Researcher: The target is lipoate--protein ligase from Pyrodictium, possibly just one domain of it. Its sequence is: MPHLVSSLHSVYKVIRIPGGKTLEITMTVDEECKIVYISISGDFFVYPPEALEMLERELQGCSNTDCITNMVSRTHKSAKALGFTWKQLAETITKLYRTACSSTDT

The starting design is a 74-residue minibinder: DEELMRKAREAAKEYLKENGKEIELMQGYDVIYNGKLRILLIAITEDGKEHALIIEDGKAVPIKDFDVEELLNQ

Here is the predicted structure of the unmutated complex.
């Protein structure tokens, strides 16, 4: 039987999107359900090109789903995406966050 | 360590792909297994099946008789 050592929990999800494209999200949360790392990649375009990197940075430190949806909403106001919608991205990150925290908090 | 976890995920993906499986979700944990620090990956494949994998020497090794609830409640 394995025994947990660390309070950090990593999750990874692949989402199939129309046109044979994918969206990949990696997320690590701490024991207090704070995002300490997130990476968003896949087969899409984002303009301006730095917007997604800035979103990743802003999502670090979020400790609830409202923080996540607020950061994605702010990015949507100043950026455009081809290959996913900002609503889909927010829903995907939020669902993955809940998965990560559910496993940590049981 | 994000780099170690990324390499672990790559090893798990390779193992599952060789068995004809595509990953939908993975959860990664640092564990003590057989007296050693290891990475445990719980993978859900697109067919809805769950796979528990220990990373040993850069390769994914399946674990039998594993209970995720028991892990999380210890």

Where do they meet?

Modeller: Mostly along the target's N-terminal stretch. The binder's first strand pairs with it, binder E24, M26, G28, D30 and I32 making backbone hydrogen bonds to target V14, Y12, S10, V5 and H3. The binder's first helix lies over target S10, Y12 and Y37, and its second reaches target M1 to L4. These structures and all binding effects here are computed predictions, not experimental findings.

Researcher: The first trial mutates the binder with E24S and Q74E. Would it lose grip?

Modeller: No, its predicted grip stays about the same, so the starting design stands. On the strand, serine keeps the backbone bond to target V14 but trades a salt bridge with target K13 for a hydrogen bond. At the binder's tail, glutamate still bonds to target H3 and adds a bond to the backbone of target L4. Gains and losses may cancel.

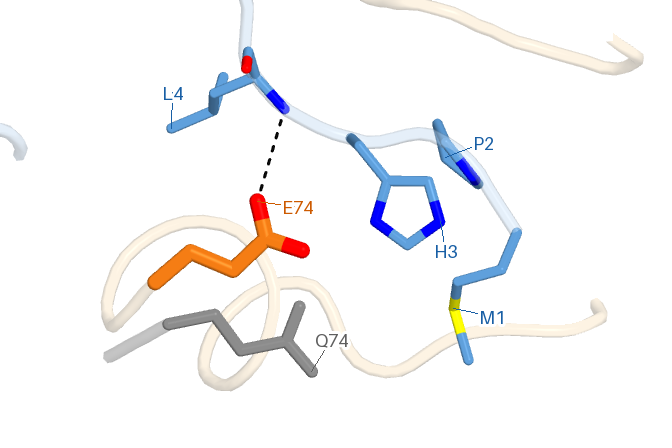
Q74E beside target M1, P2, H3 and L4, with the old side chain gray, the new one orange and target residues blue. The close-ups each come from a single predicted structure, whose polar contacts are dashed; the description keeps to bonds found in a majority of the models.

Researcher: What is the expected outcome of K13H, Y29F, E46Y and N73T?

Modeller: Probably diminished binding, so they are dropped. Beforehand, binder Y29 rests against target L4 and hydrogen-bonds to target H9, and binder loop residue E46 forms a salt bridge with target R16. Binder K13 and N73 only graze the target. Losing those polar contacts could matter, but the variant has no reliable placement to confirm it.

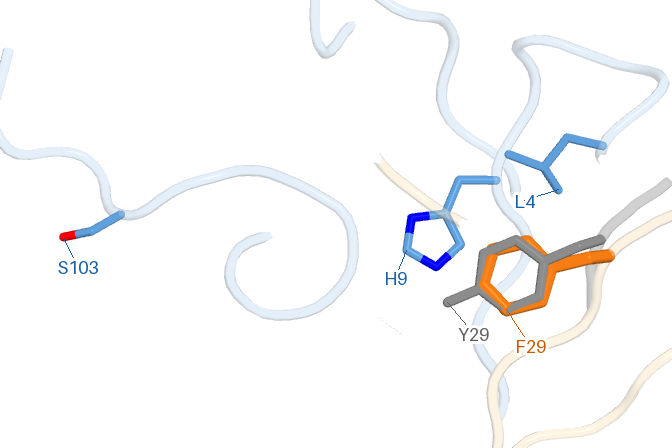
Y29F with target L4, H9 and S103.

Researcher: Do E22P, E46K, L71F and L72F bring stronger binding than the best design so far?

Modeller: No, predicted binding weakens. Binder E22 and E46 both pair with target R16, while second-helix L71 and L72 touch the target's N-terminus and S103, respectively. The new contacts are uncertain. Removing both acids and putting lysine near an arginine is plausibly unfavorable, though no mutation is isolated.

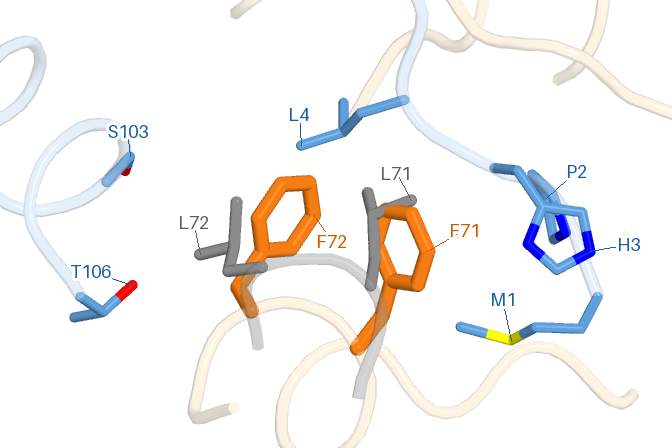
L71F and L72F overlaid on the earlier pose, with target M1 to L4, S103 and T106.

Researcher: Would a variant with D1S, R9M and I32E lose grip?

Modeller: No, its modelled grip tightens, making it the best design so far. In the binder's first helix, R9 hydrogen-bonds to target S10 and leans on target Y12; methionine lies against both, and its flexible, nonpolar chain may suit the aromatic ring. Binder E32 keeps the backbone bond to target H3 but gives up touching target V5, and position 1 stays out of steady contact. Binder E2, E22 and E24 also lose polar contacts, so the gain is not fully explained.

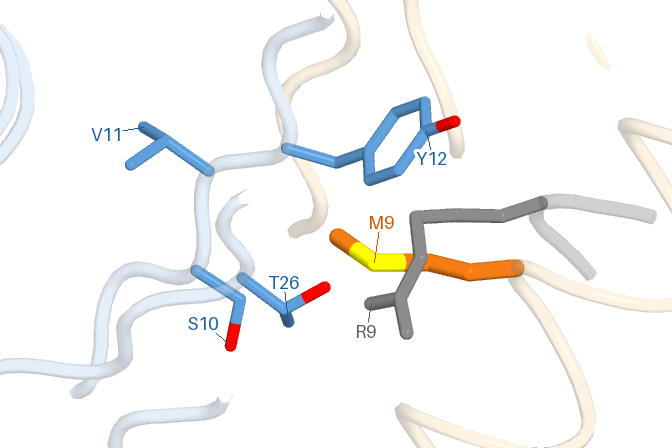
R9M with target S10, V11, Y12 and T26.

Researcher: What should we expect from Y33R?

Modeller: Probably improved binding, and it is carried forward. Tyrosine, at the end of the binder's first strand, sits against target P2, which arginine only brushes. Binder M5 gains contact with target L8, while binder D30, L40 and E70 lose contacts. These changes offer no clear reason for the improvement.

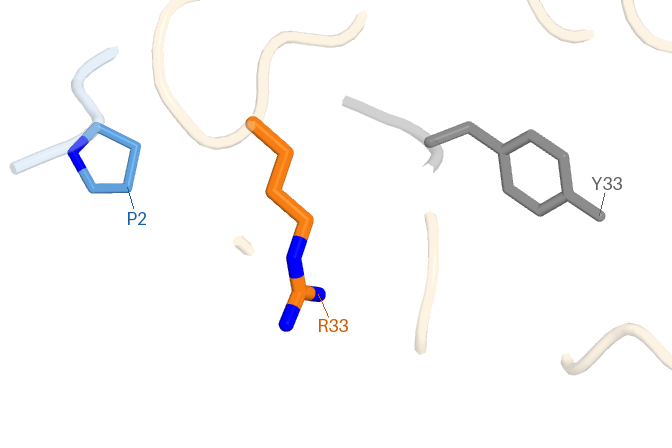
Y33R near target P2, with the old binder overlaid on the new pose.

Researcher: Do G28D and Y29F strengthen binding?

Modeller: No, predicted binding weakens greatly, and the pair is discarded. Binder G28 pairs its backbone with target S10, and Y29 touches target H9. The variant cannot be placed with confidence. A charged side chain where glycine has none might disturb the strand pairing, but this trial cannot separate the two mutations.

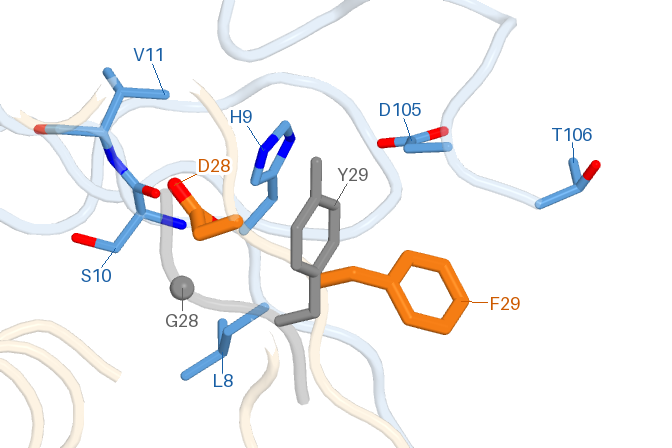
G28D and Y29F overlaid on the earlier pose, with target L8 to V11, D105 and T106.

Researcher: Would R6K, K13Q, L25Q and Q27M loosen the binder's hold?

Modeller: Yes, its predicted hold loosens sharply. In the best design so far, helix residues R6 and K13 lie against target Y37 and Y12. On the binder's strand, L25 touches target K13 and Q27 hydrogen-bonds to target H9. Methionine lacks glutamine's amide, which may contribute, but the new arrangement is unresolved.

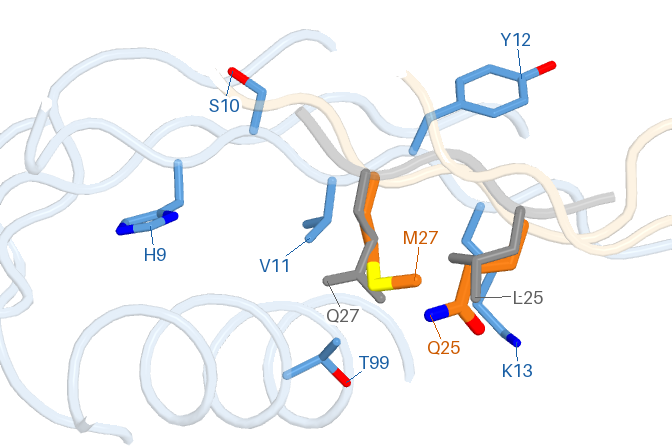
Q27M and L25Q with target H9 to K13 and T99.

Researcher: What is the likely result of I23V, E24L and N34L?

Modeller: Probably much diminished binding. Binder I23 contacts target Y12, E24 shares a backbone bond with target V14, and loop residue N34 has no lasting partner. No dependable pose emerges. Shortening the side chain beside target Y12, or making polar positions greasy, could each carry a cost.

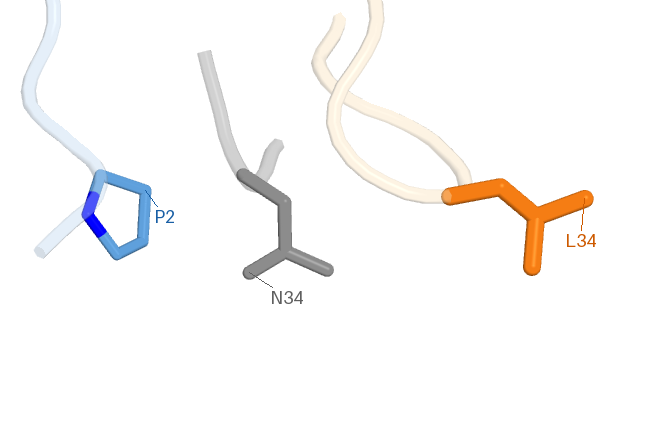
N34L overlaid on the earlier pose, with target P2.

Researcher: Do Y29F and L71F give stronger binding?

Modeller: Yes, stronger binding is predicted, and both are kept. Binder Y29 touches target H9, whereas F29 reaches target L4 too. Binder L71 has no steady contact at this stage, but F71 meets target M1, P2 and L4. Binder E70 and Q74 also gain contacts nearby. The two rings seem to suit this largely nonpolar patch. Each appeared in a weaker variant earlier, which shows why a group's result cannot be assigned to every member.

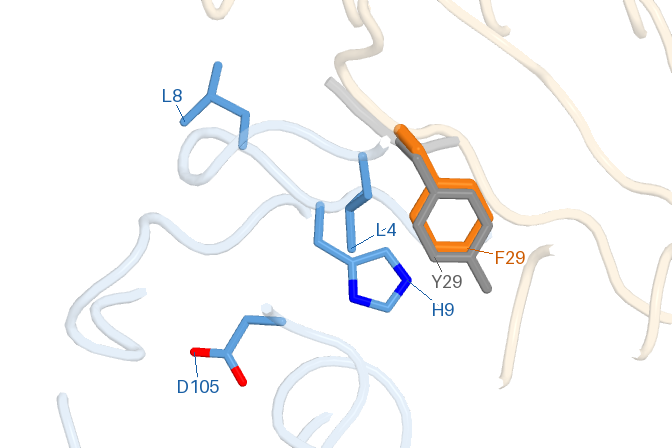
Y29F with target L4, L8, H9 and D105.

Researcher: With L25R, F66M and E70S, would the binder lose grip?

Modeller: Yes, its computed grip loosens greatly. Binder L25 lies against target K13, loop residue F66 covers target M1 and P2, and E70 touches target M1. The variant's position is uncertain, but arginine might repel the target lysine, and the other mutations might uncover the target's N-terminus.

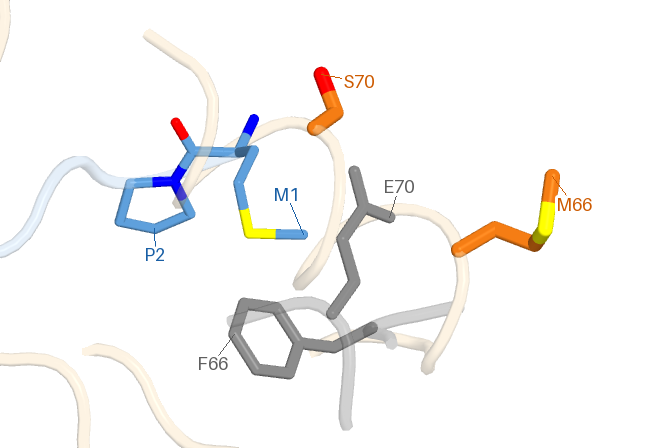
F66M and E70S overlaid on the earlier pose, with target M1 and P2.

Researcher: What is expected of R6A and E24R?

Modeller: Probably far weaker binding. Binder R6 leans on target Y37, and E24 pairs with the backbone of target V14. Without a trustworthy new pose, I can only infer that alanine is too short to reach the tyrosine, or that arginine sits poorly near target K13 and R16.

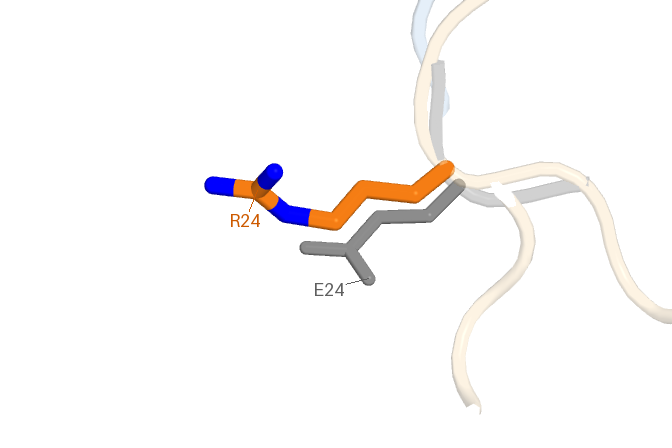
E24R, with no target residue close enough to be drawn.

Researcher: Do R6W, F29Y, D67A and F71H improve on the best design so far?

Modeller: No, modelled binding falls steeply. Binder W6 loses arginine's contact with target Y37, and H71 keeps target M1 but lets go of P2 and L4. Binder Y29 still touches target L4 and H9, while A67 loses only a glancing contact with target M1. Binder M5 and D30 also lose contacts around target S7 and L8, so the damage may be spread across the interface.

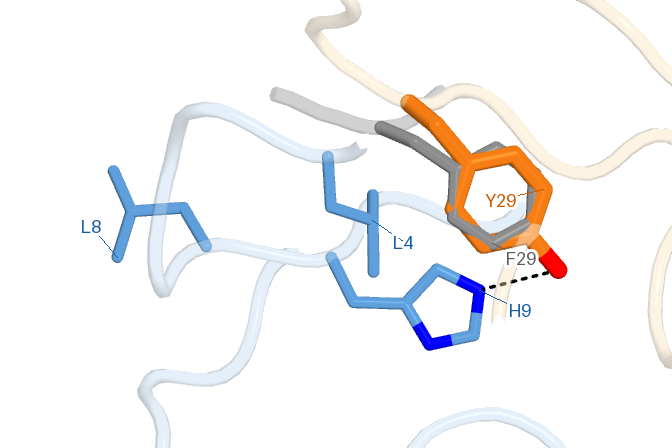
F29Y with target L4, L8 and H9.

Researcher: Would M9L alone cost any grip?

Modeller: No, the predicted grip is about the same, and methionine stays. Binder M9 lies across target S10, V11 and Y12, while leucine only skims target S10 and T26. Methionine's closer fit is apparently dispensable, at least with another nonpolar residue there.

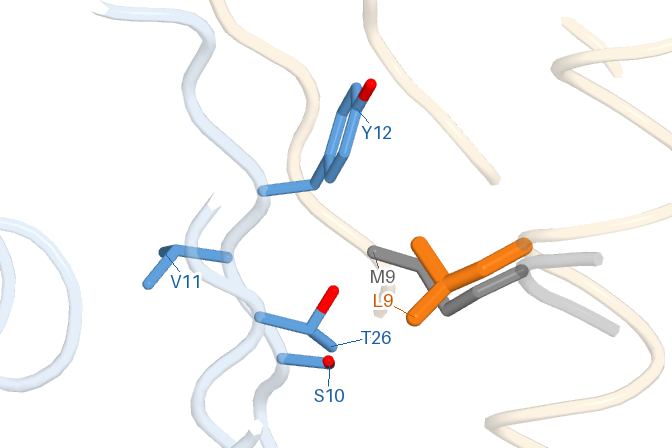
M9L with target S10, V11, Y12 and T26.

Researcher: What is the expected outcome of G28D by itself?

Modeller: Probably greatly diminished binding. Glycine bonds to the backbone of target S10 in the middle of the paired strand, and with aspartate no reliable complex is found. This mutation is therefore enough for a large predicted loss, perhaps because it forces bulk and charge into a tight space.

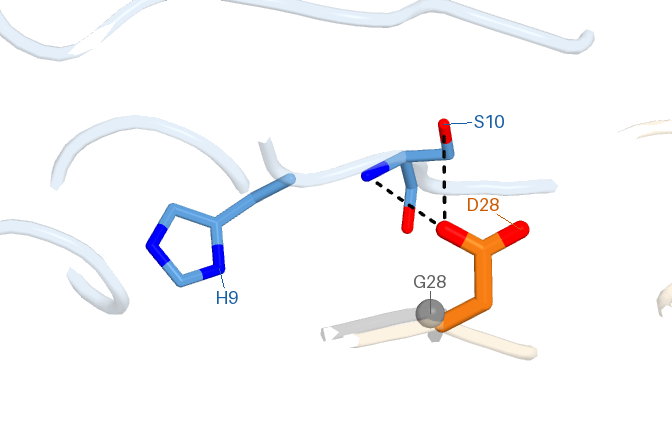
G28D with target H9 and S10.

Researcher: Does G28D together with V31I and F71I bind more strongly than the best design so far?

Modeller: No, predicted binding is far weaker. Beyond the glycine's bond to target S10, this touches binder V31, against target P2 and H3, and F71, against target M1, P2 and L4. The new contacts cannot be read. Since G28D alone does similar harm, we learn little about either isoleucine.

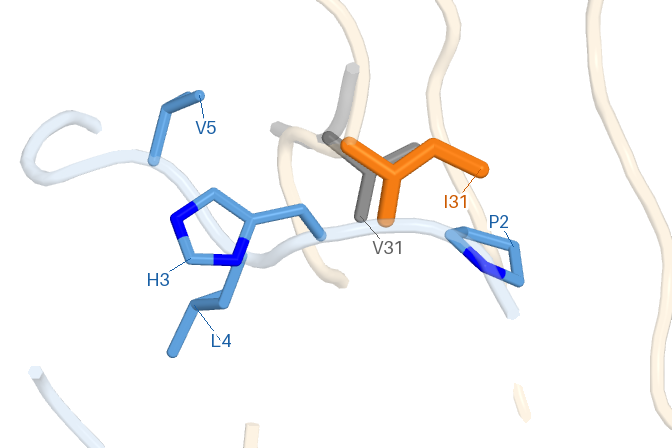
V31I overlaid on the earlier pose, with target P2, H3, L4 and V5.

Researcher: Would K13L in the binder's first helix loosen its grip?

Modeller: No, the modelled grip holds about level, and lysine is retained. Leucine keeps the contact with target Y12 but loses the hydrogen bond to target T26. That suggests the bond adds little, and that either side chain's hydrocarbon portion can serve against the ring.

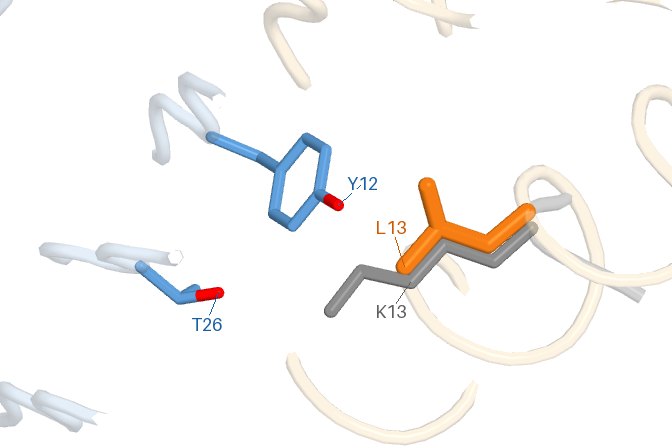
K13L with target Y12 and T26.

Researcher: What should E2V, E24D, M26I and R33Y do?

Modeller: Probably improve binding, and all are carried forward. Binder V2 keeps glutamate's contact with target Y37 and adds target V36. Binder D24 retains the backbone bond to target V14 and gains a salt bridge with target K13. Binder I26, like methionine, pairs with and rests against target Y12, and Y33, like the arginine it replaces, touches target P2. Added nonpolar contact, charge pairing and isoleucine's preference for strands may all help, but none is isolated.

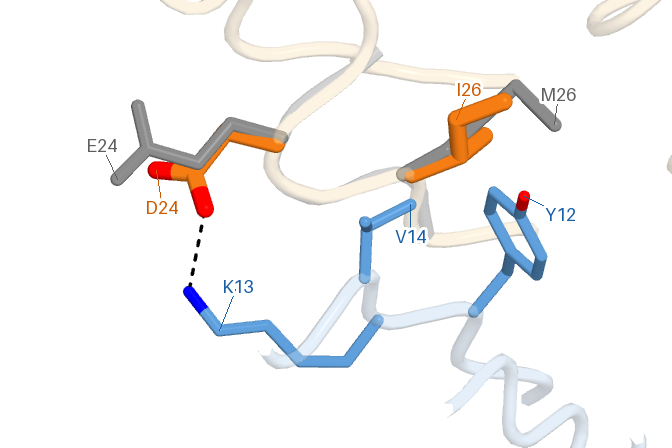
M26I and E24D with target Y12, K13 and V14.

Researcher: Do M9K, K13R, G28D and E32T bring stronger binding?

Modeller: No, computed binding drops heavily. Before mutation, binder M9 and K13 both meet target Y12, while G28 and E32 make backbone bonds to target S10 and H3. The variant has no dependable placement. G28D could account for that, leaving the other effects unknown.

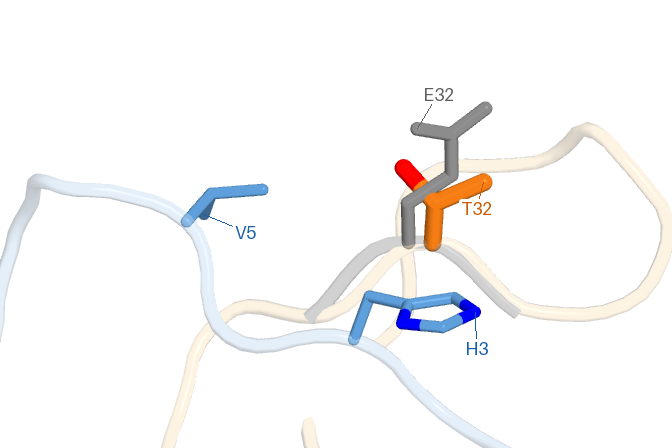
E32T overlaid on the earlier pose, with target H3 and V5.

Researcher: Would G28H lose grip?

Modeller: Yes, its predicted grip loosens, so glycine stays. Histidine preserves the backbone bond to target S10 and adds side-chain contact there. However, binder V2, M5 and R6 lose target V36, L8 and Y37, respectively, with M5 meeting target T26 and Y37 instead. A side chain can evidently fit here, but seemingly by disturbing the first helix.

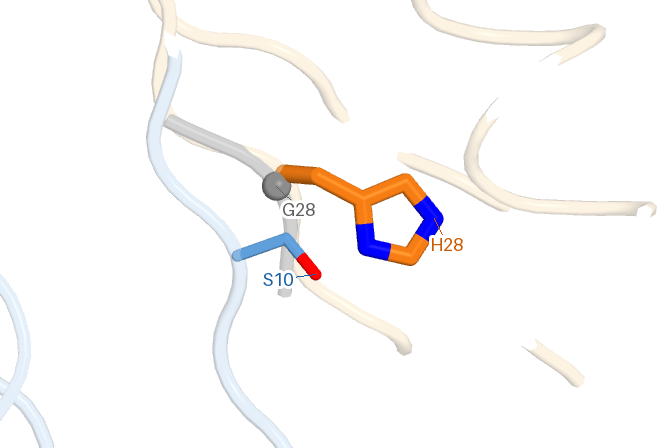
G28H with target S10.

Researcher: Which design is best overall?

Modeller: The one carrying D1S, E2V, R9M, E24D, M26I, Y29F, I32E and L71F, with position 33 back to tyrosine. It is predicted to bind far better than the start. Its sequence is: SVELMRKAMEAAKEYLKENGKEIDLIQGFDVEYNGKLRILLIAITEDGKEHALIIEDGKAVPIKDFDVEEFLNQ

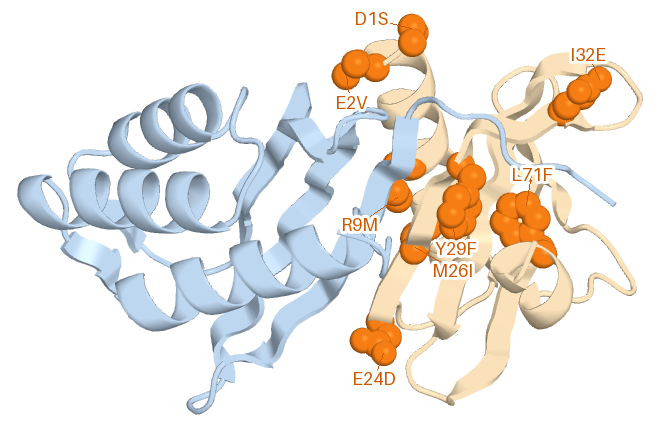
The final complex, with the target pale blue, the binder pale orange and side chains that differ from the start as orange spheres.

Researcher: What does this target want from a binder?

Modeller: The predictions favor a strand paired with the target's N-terminal stretch through the backbones of binder positions 24, 26, 28, 30 and 32, with glycine at 28. They favor nonpolar cover for target M1, P2 and L4, supplied by binder F29 and F71 alongside V31, Y33 and F66. Around target Y12, the favored binder has isoleucine at 23 and 26, methionine or leucine at 9, and lysine or leucine at 13. Binder V2 and R6 cover target Y37, Q27 hydrogen-bonds to target H9, and acidic D24 and E46 face target K13 and R16.

The clearest thing to avoid is replacing binder G28 with histidine or, especially, aspartate. The predictions also lean against positive charges near target K13 and R16, and against thinning the cover on target Y37 or the N-terminus, though those lessons rest on mutations made in groups.